Mutations in a nanobody modelled against an acyl carrier protein

The target was the acyl carrier protein of Nitrosomonas marina: MSANKVVKGILSEKLGVDRRSIRMESRIGDDLGADSLKYLEIIIALESGLDIRIEDADAEKVVTVRDLLDVVRNEVDLKRQAKAA

The starting nanobody, numbered sequentially along its chain like the target, was: QVQLQESGGGLVQAGESLRLSCAASGGTSSIDEMGWFRQAPGKEREFVASINRDGRPQYAMDFVKGRFTISRDNSKNTLYLQMNSLKPEDTAVYYCAAVDKGSGYYYPFFKFYWGQGTQVTVSS

Modelled complex:
Amino acid sequence: MSANKVVKGILSEKLGVDRRSIRMESRIGDDLGADSLKYLEIIIALESGLDIRIEDADAEKVVTVRDLLDVVRNEVDLKRQAKAA
Amino acid sequence: QVQLQESGGGLVQAGESLRLSCAASGGTSSIDEMGWFRQAPGKEREFVASINRDGRPQYAMDFVKGRFTISRDNSKNTLYLQMNSLKPEDTAVYYCAAVDKGSGYYYPFFKFYWGQGTQVTVSS
């Protein structure tokens, strides 16, 4: 399952929004309605669902769905590289 | 800079109660939400409950089932978690968390703070 599908799935589930309305430029707070600790819950769900670690400093920089995907993809890629070594 | 200090953890028997406290200090005027997370041995950190500045709570439904009550005393900058009817599966380190939104935007004013954690152990 691609990182894109997992991210949109968790956003849809946790925020109660239609997956089809989620755009790369959607702002997780302003457009999708995440409050502060709901966003932190989303981060923890992503870590569990993809078996990755997202540093607090990286999570705090996220504004859009694209930002979140970039963080997640980077961590997934790093995990794959570590296993292949 | 916000500092969070948890207290109230300990060892209790199944069926007993504990009340956790989290005192917030430092630049607390911009804190938007506060909450509790927990991490049991060998498990992922999981959401327990949160409460916003207006006193509106949210709970994780699966394991709290009306046993836990979150509250917040804004005059003391203190967050509480009343835990009743404790079960061995509630054994975990409980972490206080706070979100500082500054001017109300996620970035660059969106900052997470964590306490050191307090151990809760529930024996059968």
């Amino acid at each position: 399952m691609s990182a894109n599908k997992v991210v949109k799935g968790i956003l849809s589930e946790k925020l109660g929004v239609d997956r089809r309305s989620i755009r790369m430029e959607s702002r997780i707070g302003d457009d999708l309605g995440a409050d502060s600790l709901k966003y932190l819950e989303i981060i923890i769900a992503l870590e569990s669902g993809l078996d990755i670690r997202i540093e607090d400093a990286d999570a705090e920089k996220v504004v859009t769905v694209r930002d979140l995907l970039d963080v997640v993809r980077n961590e997934v890629d790093l995990k794959r590289q570590a296993k292949a070594a | 800079q916000v500092q969070l200090q948890e207290s109230g953890g300990g060892l209790v028997q199944a069926g007993e109660s504990l009340r956790l406290s989290c005192a917030a200090s430092g630049g607390t005027s911009s804190i938007d939400e506060m909450g509790w997370f927990r991490q049991a041995p060998g498990k992922e950190r999981e959401f327990v409950a949160s409460i916003n500045r207006d006193g509106r709570p949210q709970y994780a439904m699966d394991f709290v089932k009306g046993r836990f009550t979150i509250s917040r005393d804004n005059s003391k900058n203190t967050l509480y978690l009343q835990m009743n009817s404790l079960k061995p599966e509630d054994t975990a380190v409980y972490y206080c968390a706070a979100v500082d939104k500054g001017s109300g935007y996620y970035y660059p004013f969106f900052k997470f703070y964590w306490g050191q954690g307090t151990q809760v152990t529930v024996s059968s």

All structures and effects on binding described here came from computation rather than measurement.

The first step, Phe110Tyr in the nanobody's CDR3 loop, was predicted to leave binding essentially unchanged. The mutation added a hydroxyl to the aromatic ring, but the nanobody found no reliable position on the target with either residue. The starting sequence remained the working design.

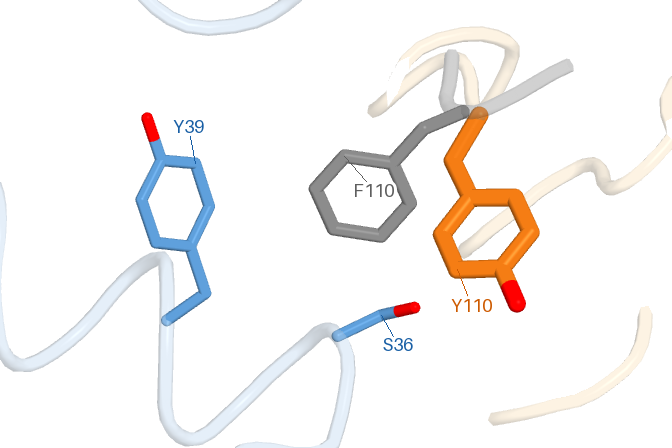
Phe110Tyr near target Ser36 and Tyr39, with the old side chain in gray, the new one in orange and target residues in blue. Throughout, dashed lines are the polar contacts of just the one model drawn; the discussion ignores those that don't recur across predictions.

Tyr106Ala, also in CDR3, made no appreciable difference to predicted binding and was not kept. It reduced a large aromatic side chain to a methyl group, which made no lasting contact with the target. The tyrosine's own role could not be judged, because the starting complex was too uncertain.

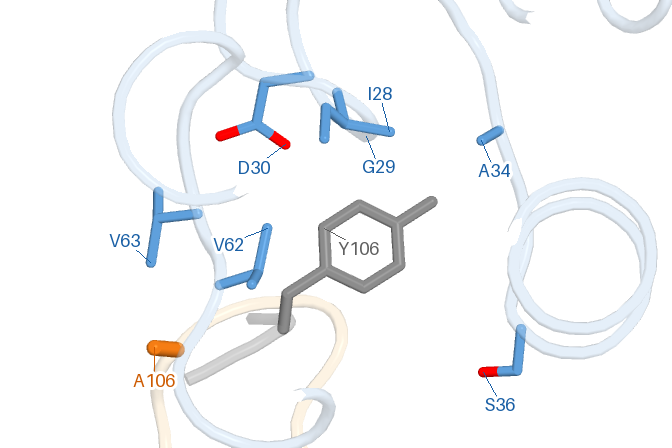
Tyr106Ala with target residues including Ile28, Gly29, Ala34 and Ser36.

With Tyr106Phe, the nanobody was again expected to bind about as well as the working design, which stayed in place. Phenylalanine retained the ring without its hydroxyl, yet it also had no consistent partner on the target.

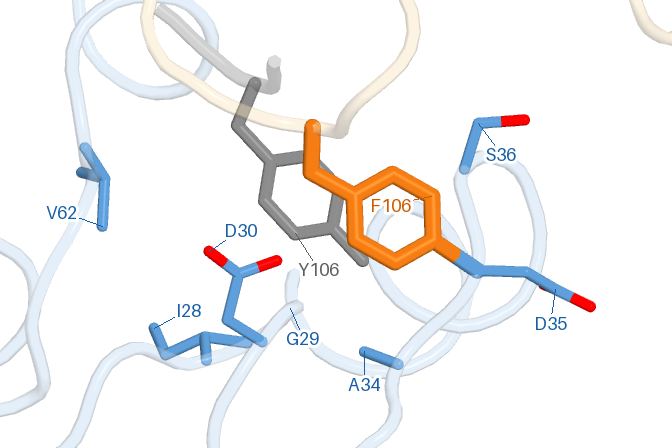
Tyr106Phe with target residues including Ile28, Asp30, Asp35 and Ser36.

Phe110Gly was predicted to improve binding greatly, and this variant became the working design. The nanobody now had a defined placement, although Gly110 itself only grazed target Glu60. Glycine has no side chain and permits backbone angles that other residues disfavor. Since neither aromatic residue had given a reliable complex, removing the bulk probably let CDR3 adopt a shape that brought neighboring residues against the target.

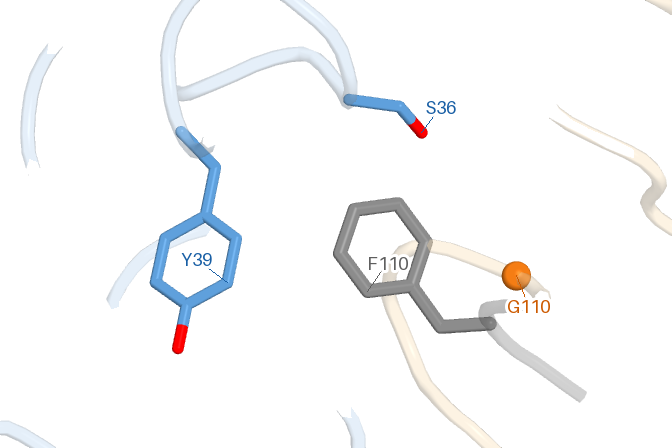
Phe110Gly near target Ser36 and Tyr39.

Next door in CDR3, Lys111Phe was expected to give a weaker binder and was set aside. The lysine had lain against target Glu60 and formed a salt bridge with it. Phenylalanine still touched the glutamate but could not complement its charge, the likeliest reason for the decline. Framework Trp114 also lost its hydrogen bond to target Asp56, and new contacts from binder Phe112 and Trp114 evidently did not compensate.

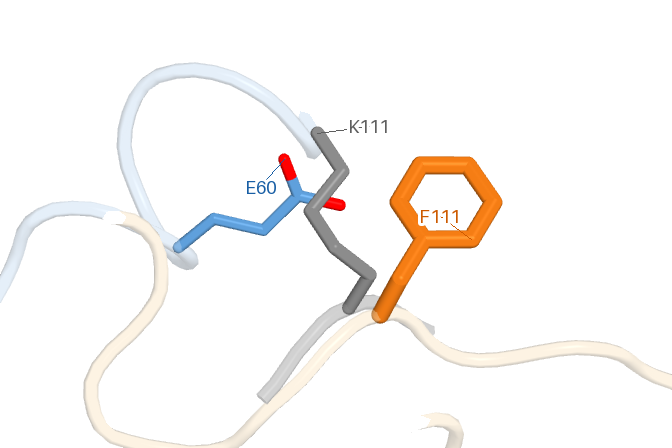
Lys111Phe beside target Glu60.

The following step combined Ser50Gly and Asn52Arg in CDR2. The pair was predicted to improve binding, and both mutations were carried forward. Ser50 had rested against target Leu37, whereas glycine scarcely reached it, and neither asparagine nor arginine at position 52 held a steady contact in these models. Binder Glu33 lost a hydrogen bond to the backbone of target Ser36, and binder Val99 lost touch with target Leu37. The contacts thus did not explain the gain, and neither mutation could be credited alone.

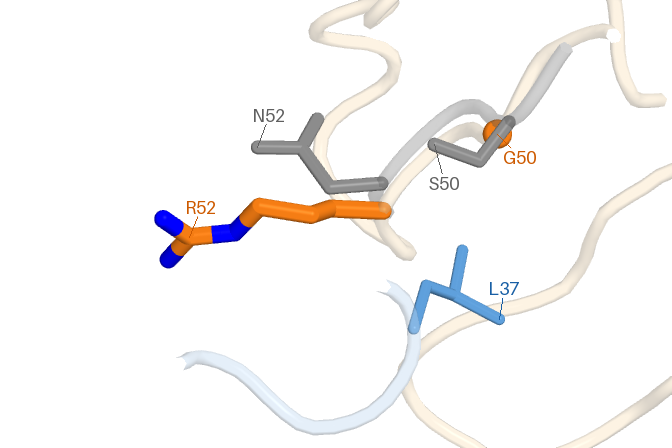
Ser50Gly and Asn52Arg near target Leu37.

Phe109Thr, in CDR3, was predicted to impair binding, so phenylalanine was retained. Phe109 had nestled among target Ile28, Gly29, Ala34, Ser36 and Tyr39, with its backbone hydrogen bonded to Ser36. The smaller threonine kept only Tyr39 of these partners and turned to target Glu60, hydrogen bonding to its backbone. Binder Tyr107 and Phe112 meanwhile lost interactions with Glu60. A new polar bond was apparently a poor exchange for a well-seated aromatic ring.

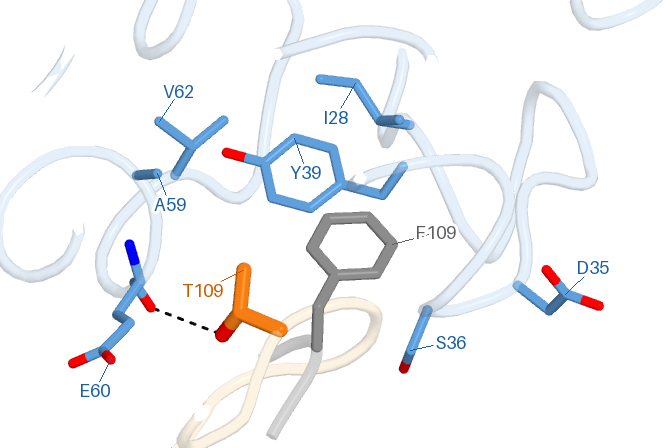
Phe109Thr with target residues including Ile28, Ser36, Tyr39 and Glu60.

The Val99Ile variant, altered at the base of CDR3, was expected to be a stronger binder and became the working design. Valine had touched target Ser36. Isoleucine, larger by one carbon, kept that contact and also reached target Leu40, plausibly burying more hydrophobic surface. Elsewhere, binder Gln58 gained a contact with target Leu37 and a hydrogen bond to target Glu41, and binder Lys101 met target Ser36.

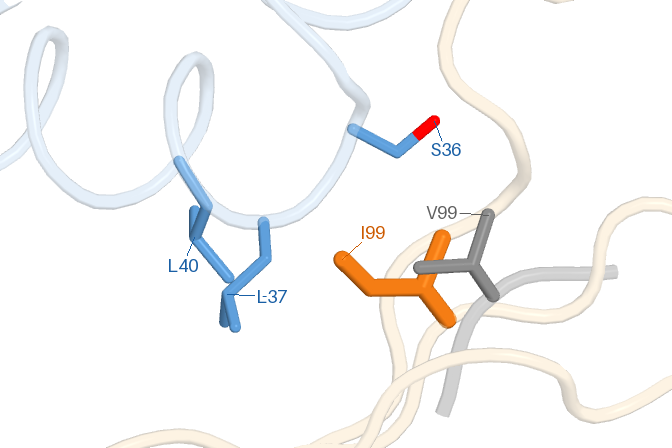
Val99Ile with target Ser36, Leu37 and Leu40.

Gly50Leu in CDR2 was predicted to impair binding and was dropped. Leucine pressed against target Leu37, which glycine had only brushed, and framework Phe47 joined it there as binder Glu33 lost that contact. Pairing leucines would ordinarily seem favorable, so the added contact did not account for the result. Target Leu37 may have fitted better into the space that glycine left open.

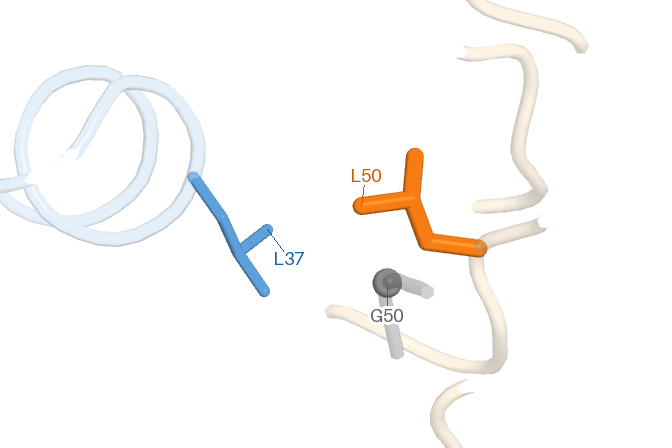
Gly50Leu beside target Leu37.

Arg52Met, also in CDR2, was expected to produce a weaker binder, and the arginine stayed. In the working design, Arg52 by now formed a salt bridge with target Asp35. Methionine, long and flexible but uncharged, merely lay against the aspartate. The salt bridge between framework Arg45 and target Glu47 disappeared too. Although binder Gln58 picked up a hydrogen bond to Asp35, the result suggested that this acidic site preferred a positive partner.

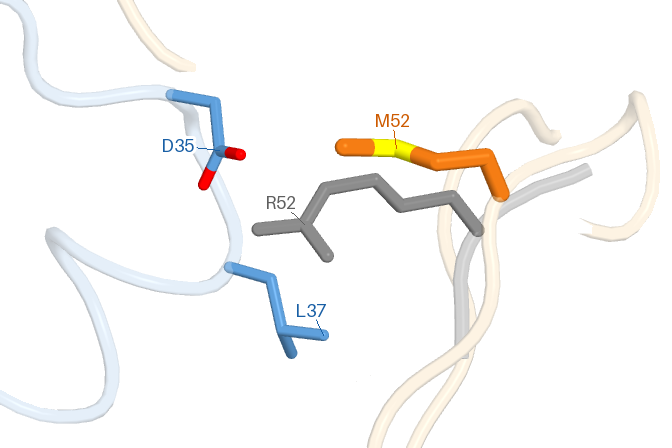
Arg52Met with target Asp35 and Leu37.

Made together, Gly50Ser in CDR2 and Tyr107Gly in CDR3 were predicted to impair binding, and neither was adopted. Serine restored closer contact with target Leu37, while binder Gln58 lost its own. At position 107, glycine gave up nearly all the contact that the tyrosine had made with target Glu60. Either the loss of that ring or the refilling of position 50 could have been responsible.

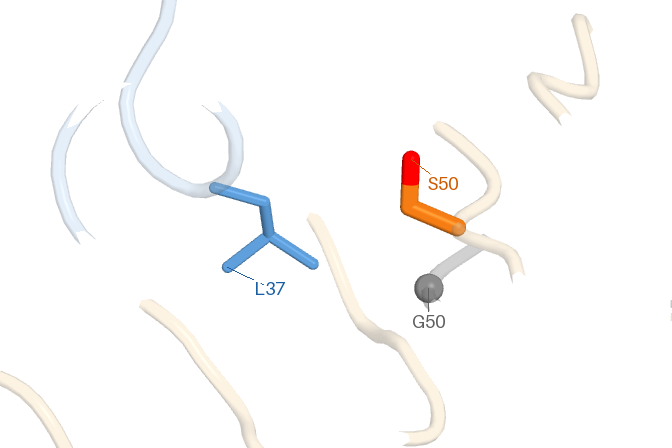
Gly50Ser beside target Leu37.

The CDR3 pair Tyr107Phe and Phe112Tyr was expected to give a much weaker binder and was rejected. Phe107 still touched target Glu60 and added target Lys61. Phe112 had spanned target Tyr39, Leu40, Asp56 and Glu60. Tyrosine there kept Tyr39, Leu40 and a backbone hydrogen bond to Glu60, and gained a hydrogen bond to the backbone of target Ser36, but no longer lay against Asp56 or Glu60. Binder Ile99 also lost target Leu40. The new hydroxyl may have shifted a closely fitted ring, although its effect could not be separated from the hydroxyl's removal at 107.

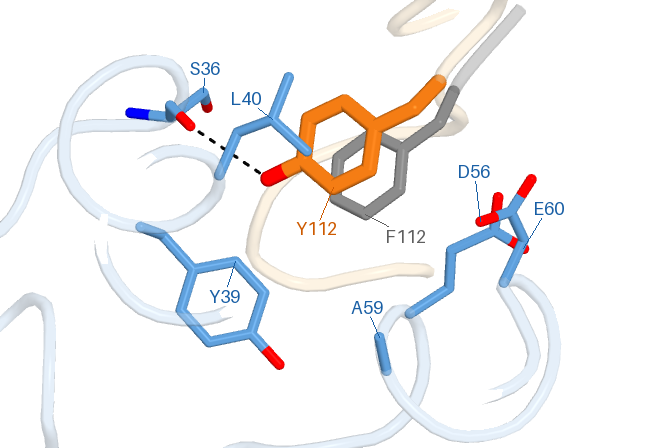
Phe112Tyr with target residues including Ser36, Tyr39, Leu40, Asp56 and Glu60.

Gln58Phe in CDR2 was predicted to impair binding and was not kept. Both side chains touched target Leu37, but phenylalanine could not reproduce the glutamine's hydrogen bond to target Glu41. The contact of binder Ile99 with target Leu40 and the salt bridge from binder Arg45 to target Glu47 also lapsed. This position, at the edge of charged target surface, seemed to need a polar group.

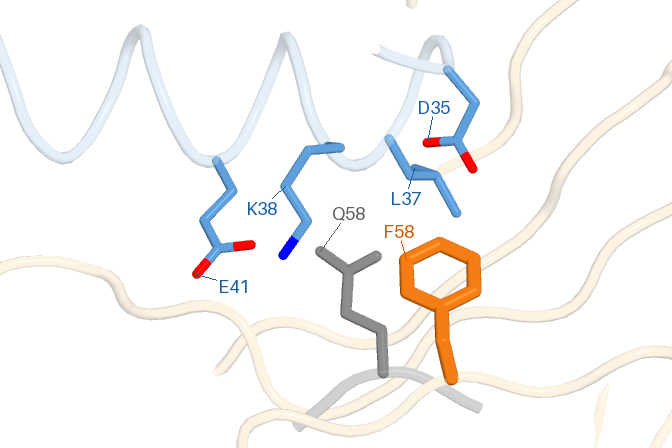
Gln58Phe with target Asp35, Leu37, Lys38 and Glu41.

With Glu33Ala in CDR1 and Gln58Asp in CDR2, the nanobody was expected to be a stronger binder, and both entered the working design. Glu33 had touched target Leu37 but placed a negative charge near target Asp35. Alanine removed that charge and only skimmed target Ser36 and Leu37. Asp58 kept the Leu37 contact and formed a salt bridge with target Lys38, though it gave up the hydrogen bond to target Glu41 and sat close to that like charge. Binder Asp32 gained a hydrogen bond to target Ser36. Relief of repulsion and the new salt bridge were both plausible contributors, but neither was tested alone.

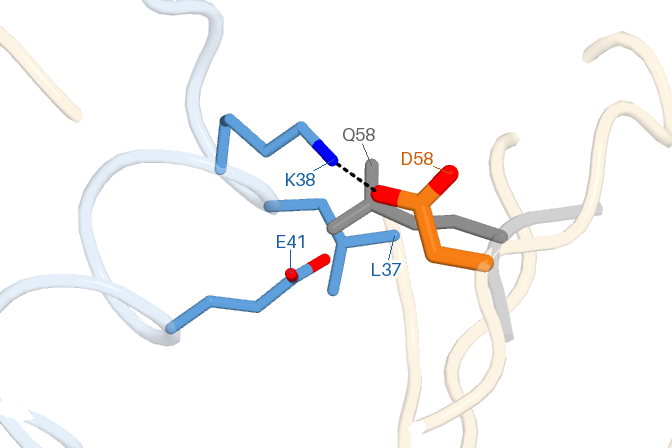
Gln58Asp with target Leu37, Lys38 and Glu41.

Pro108Val in CDR3 had little effect on predicted binding, and proline was retained. Both residues lay against target Val63, suggesting that a compact nonpolar side chain sufficed and proline's rigid ring was not essential. Small additions to the contacts of binder Phe109 and Lys111 brought no clear benefit.

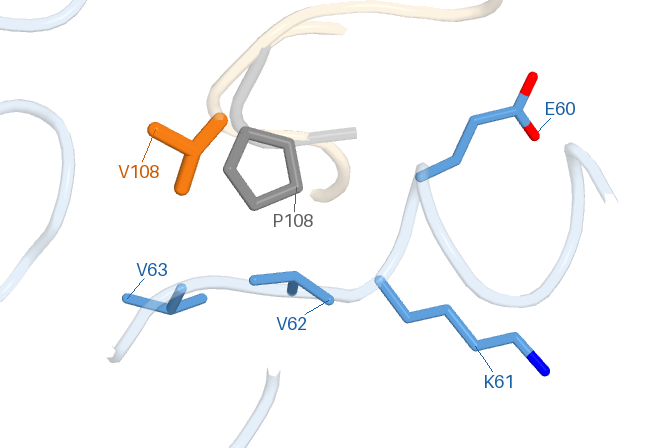
Pro108Val with target Glu60, Lys61, Val62 and Val63.

Ile99Tyr, at the base of CDR3, was predicted to impair binding severely, so isoleucine stayed. Tyrosine kept the contact with target Ser36 but exchanged target Leu40 for Tyr39, and distant framework Glu44 shifted from target Glu47 and Asp51 to Ser48. Taken with the valine comparison, this suggested a confined site that isoleucine filled well and that could not take a phenol ring without displacing the nanobody.

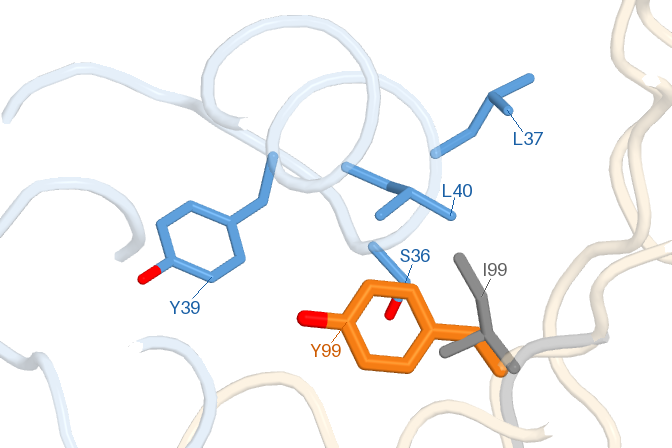
Ile99Tyr with target Ser36, Leu37, Tyr39 and Leu40.

The Asp32Arg variant, changed in CDR1, was expected to be neither a stronger nor a weaker binder, and the working design stood. Arginine preserved the hydrogen bond to target Ser36 and added some contact with that serine. Tolerance of a charge reversal implied that charge mattered little at a position whose partner was neutral.

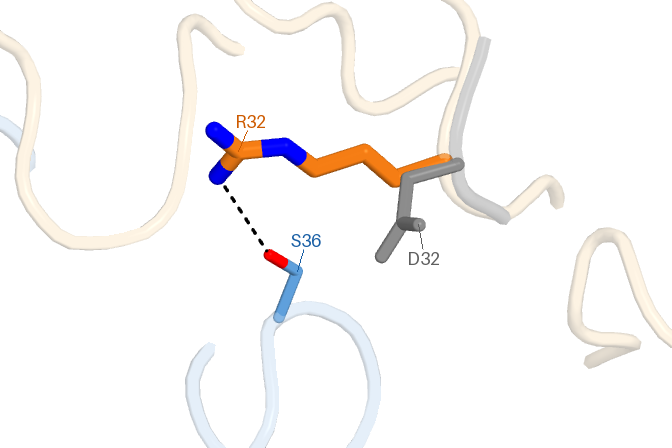
Asp32Arg beside target Ser36.

Arg52Tyr in CDR2 with Phe112Glu in CDR3 was predicted to impair binding, and both were discarded. Tyr52 still touched target Leu37 and avoided the arginine's proximity to positively charged target Lys38, but replaced the salt bridge to target Asp35 with a hydrogen bond. Glu112 kept only Leu40 among the phenylalanine's target contacts, lost the backbone hydrogen bond to Glu60 and brought a negative charge near Asp56. Both changes looked costly, though their shares were unresolved.

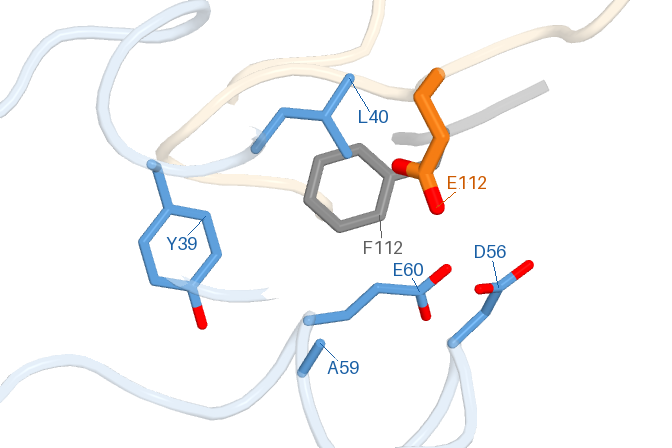
Phe112Glu with target Tyr39, Leu40, Asp56, Ala59 and Glu60.

The best design overall carried Glu33Ala, Ser50Gly, Asn52Arg, Gln58Asp, Val99Ile and Phe110Gly. It had a confidently modelled interface and was expected to be a much stronger binder than the starting nanobody.

Its sequence was: QVQLQESGGGLVQAGESLRLSCAASGGTSSIDAMGWFRQAPGKEREFVAGIRRDGRPDYAMDFVKGRFTISRDNSKNTLYLQMNSLKPEDTAVYYCAAIDKGSGYYYPFGKFYWGQGTQVTVSS

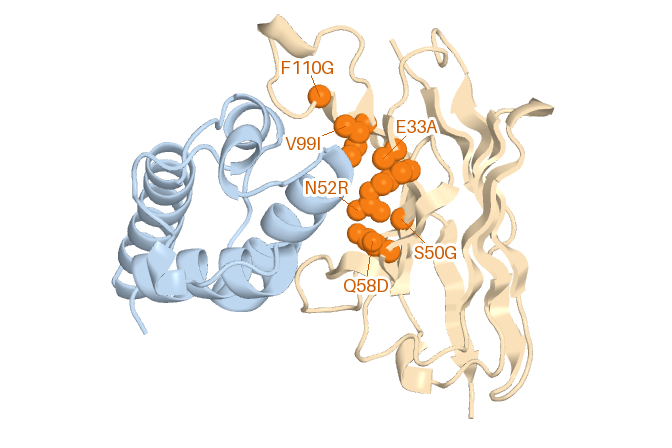
The final complex, with the target in pale blue, the binder in pale orange and side chains that differ from the start as orange spheres.

The predictions favored a binder that covered the target's helical surface around Ser36, Leu37, Tyr39 and Leu40 with closely fitted nonpolar groups. In CDR3, these were Phe109, reaching toward target Ile28, Phe112 against target Tyr39 and Leu40, and a medium-sized aliphatic residue, Ile99, against target Leu40. Framework Phe37 and Trp114, never varied, extended the patch over target Leu40 and Ile44. Glycine was favored over aromatic residues at binder position 110 and over leucine at 50, probably for the room or flexibility it provided.

Around this core, the models favored complementary charges: binder Lys111 for target Glu60 and binder Arg52 for target Asp35, with the unvaried framework Arg45 meeting target Glu47. Binder Asp58, facing target Lys38, and a small neutral residue at 33 were supported as a pair. Binder positions 32 and 108 tolerated the alternatives tried. The changes to avoid, by these predictions, were shrinking Phe109, placing an aromatic ring at 58 or 99, and exchanging the positive charges at 52 or 111 for nonpolar groups. Tyrosine or glutamate at 112 and replacements for Tyr107 also appeared unfavorable, although these were tested only alongside other mutations.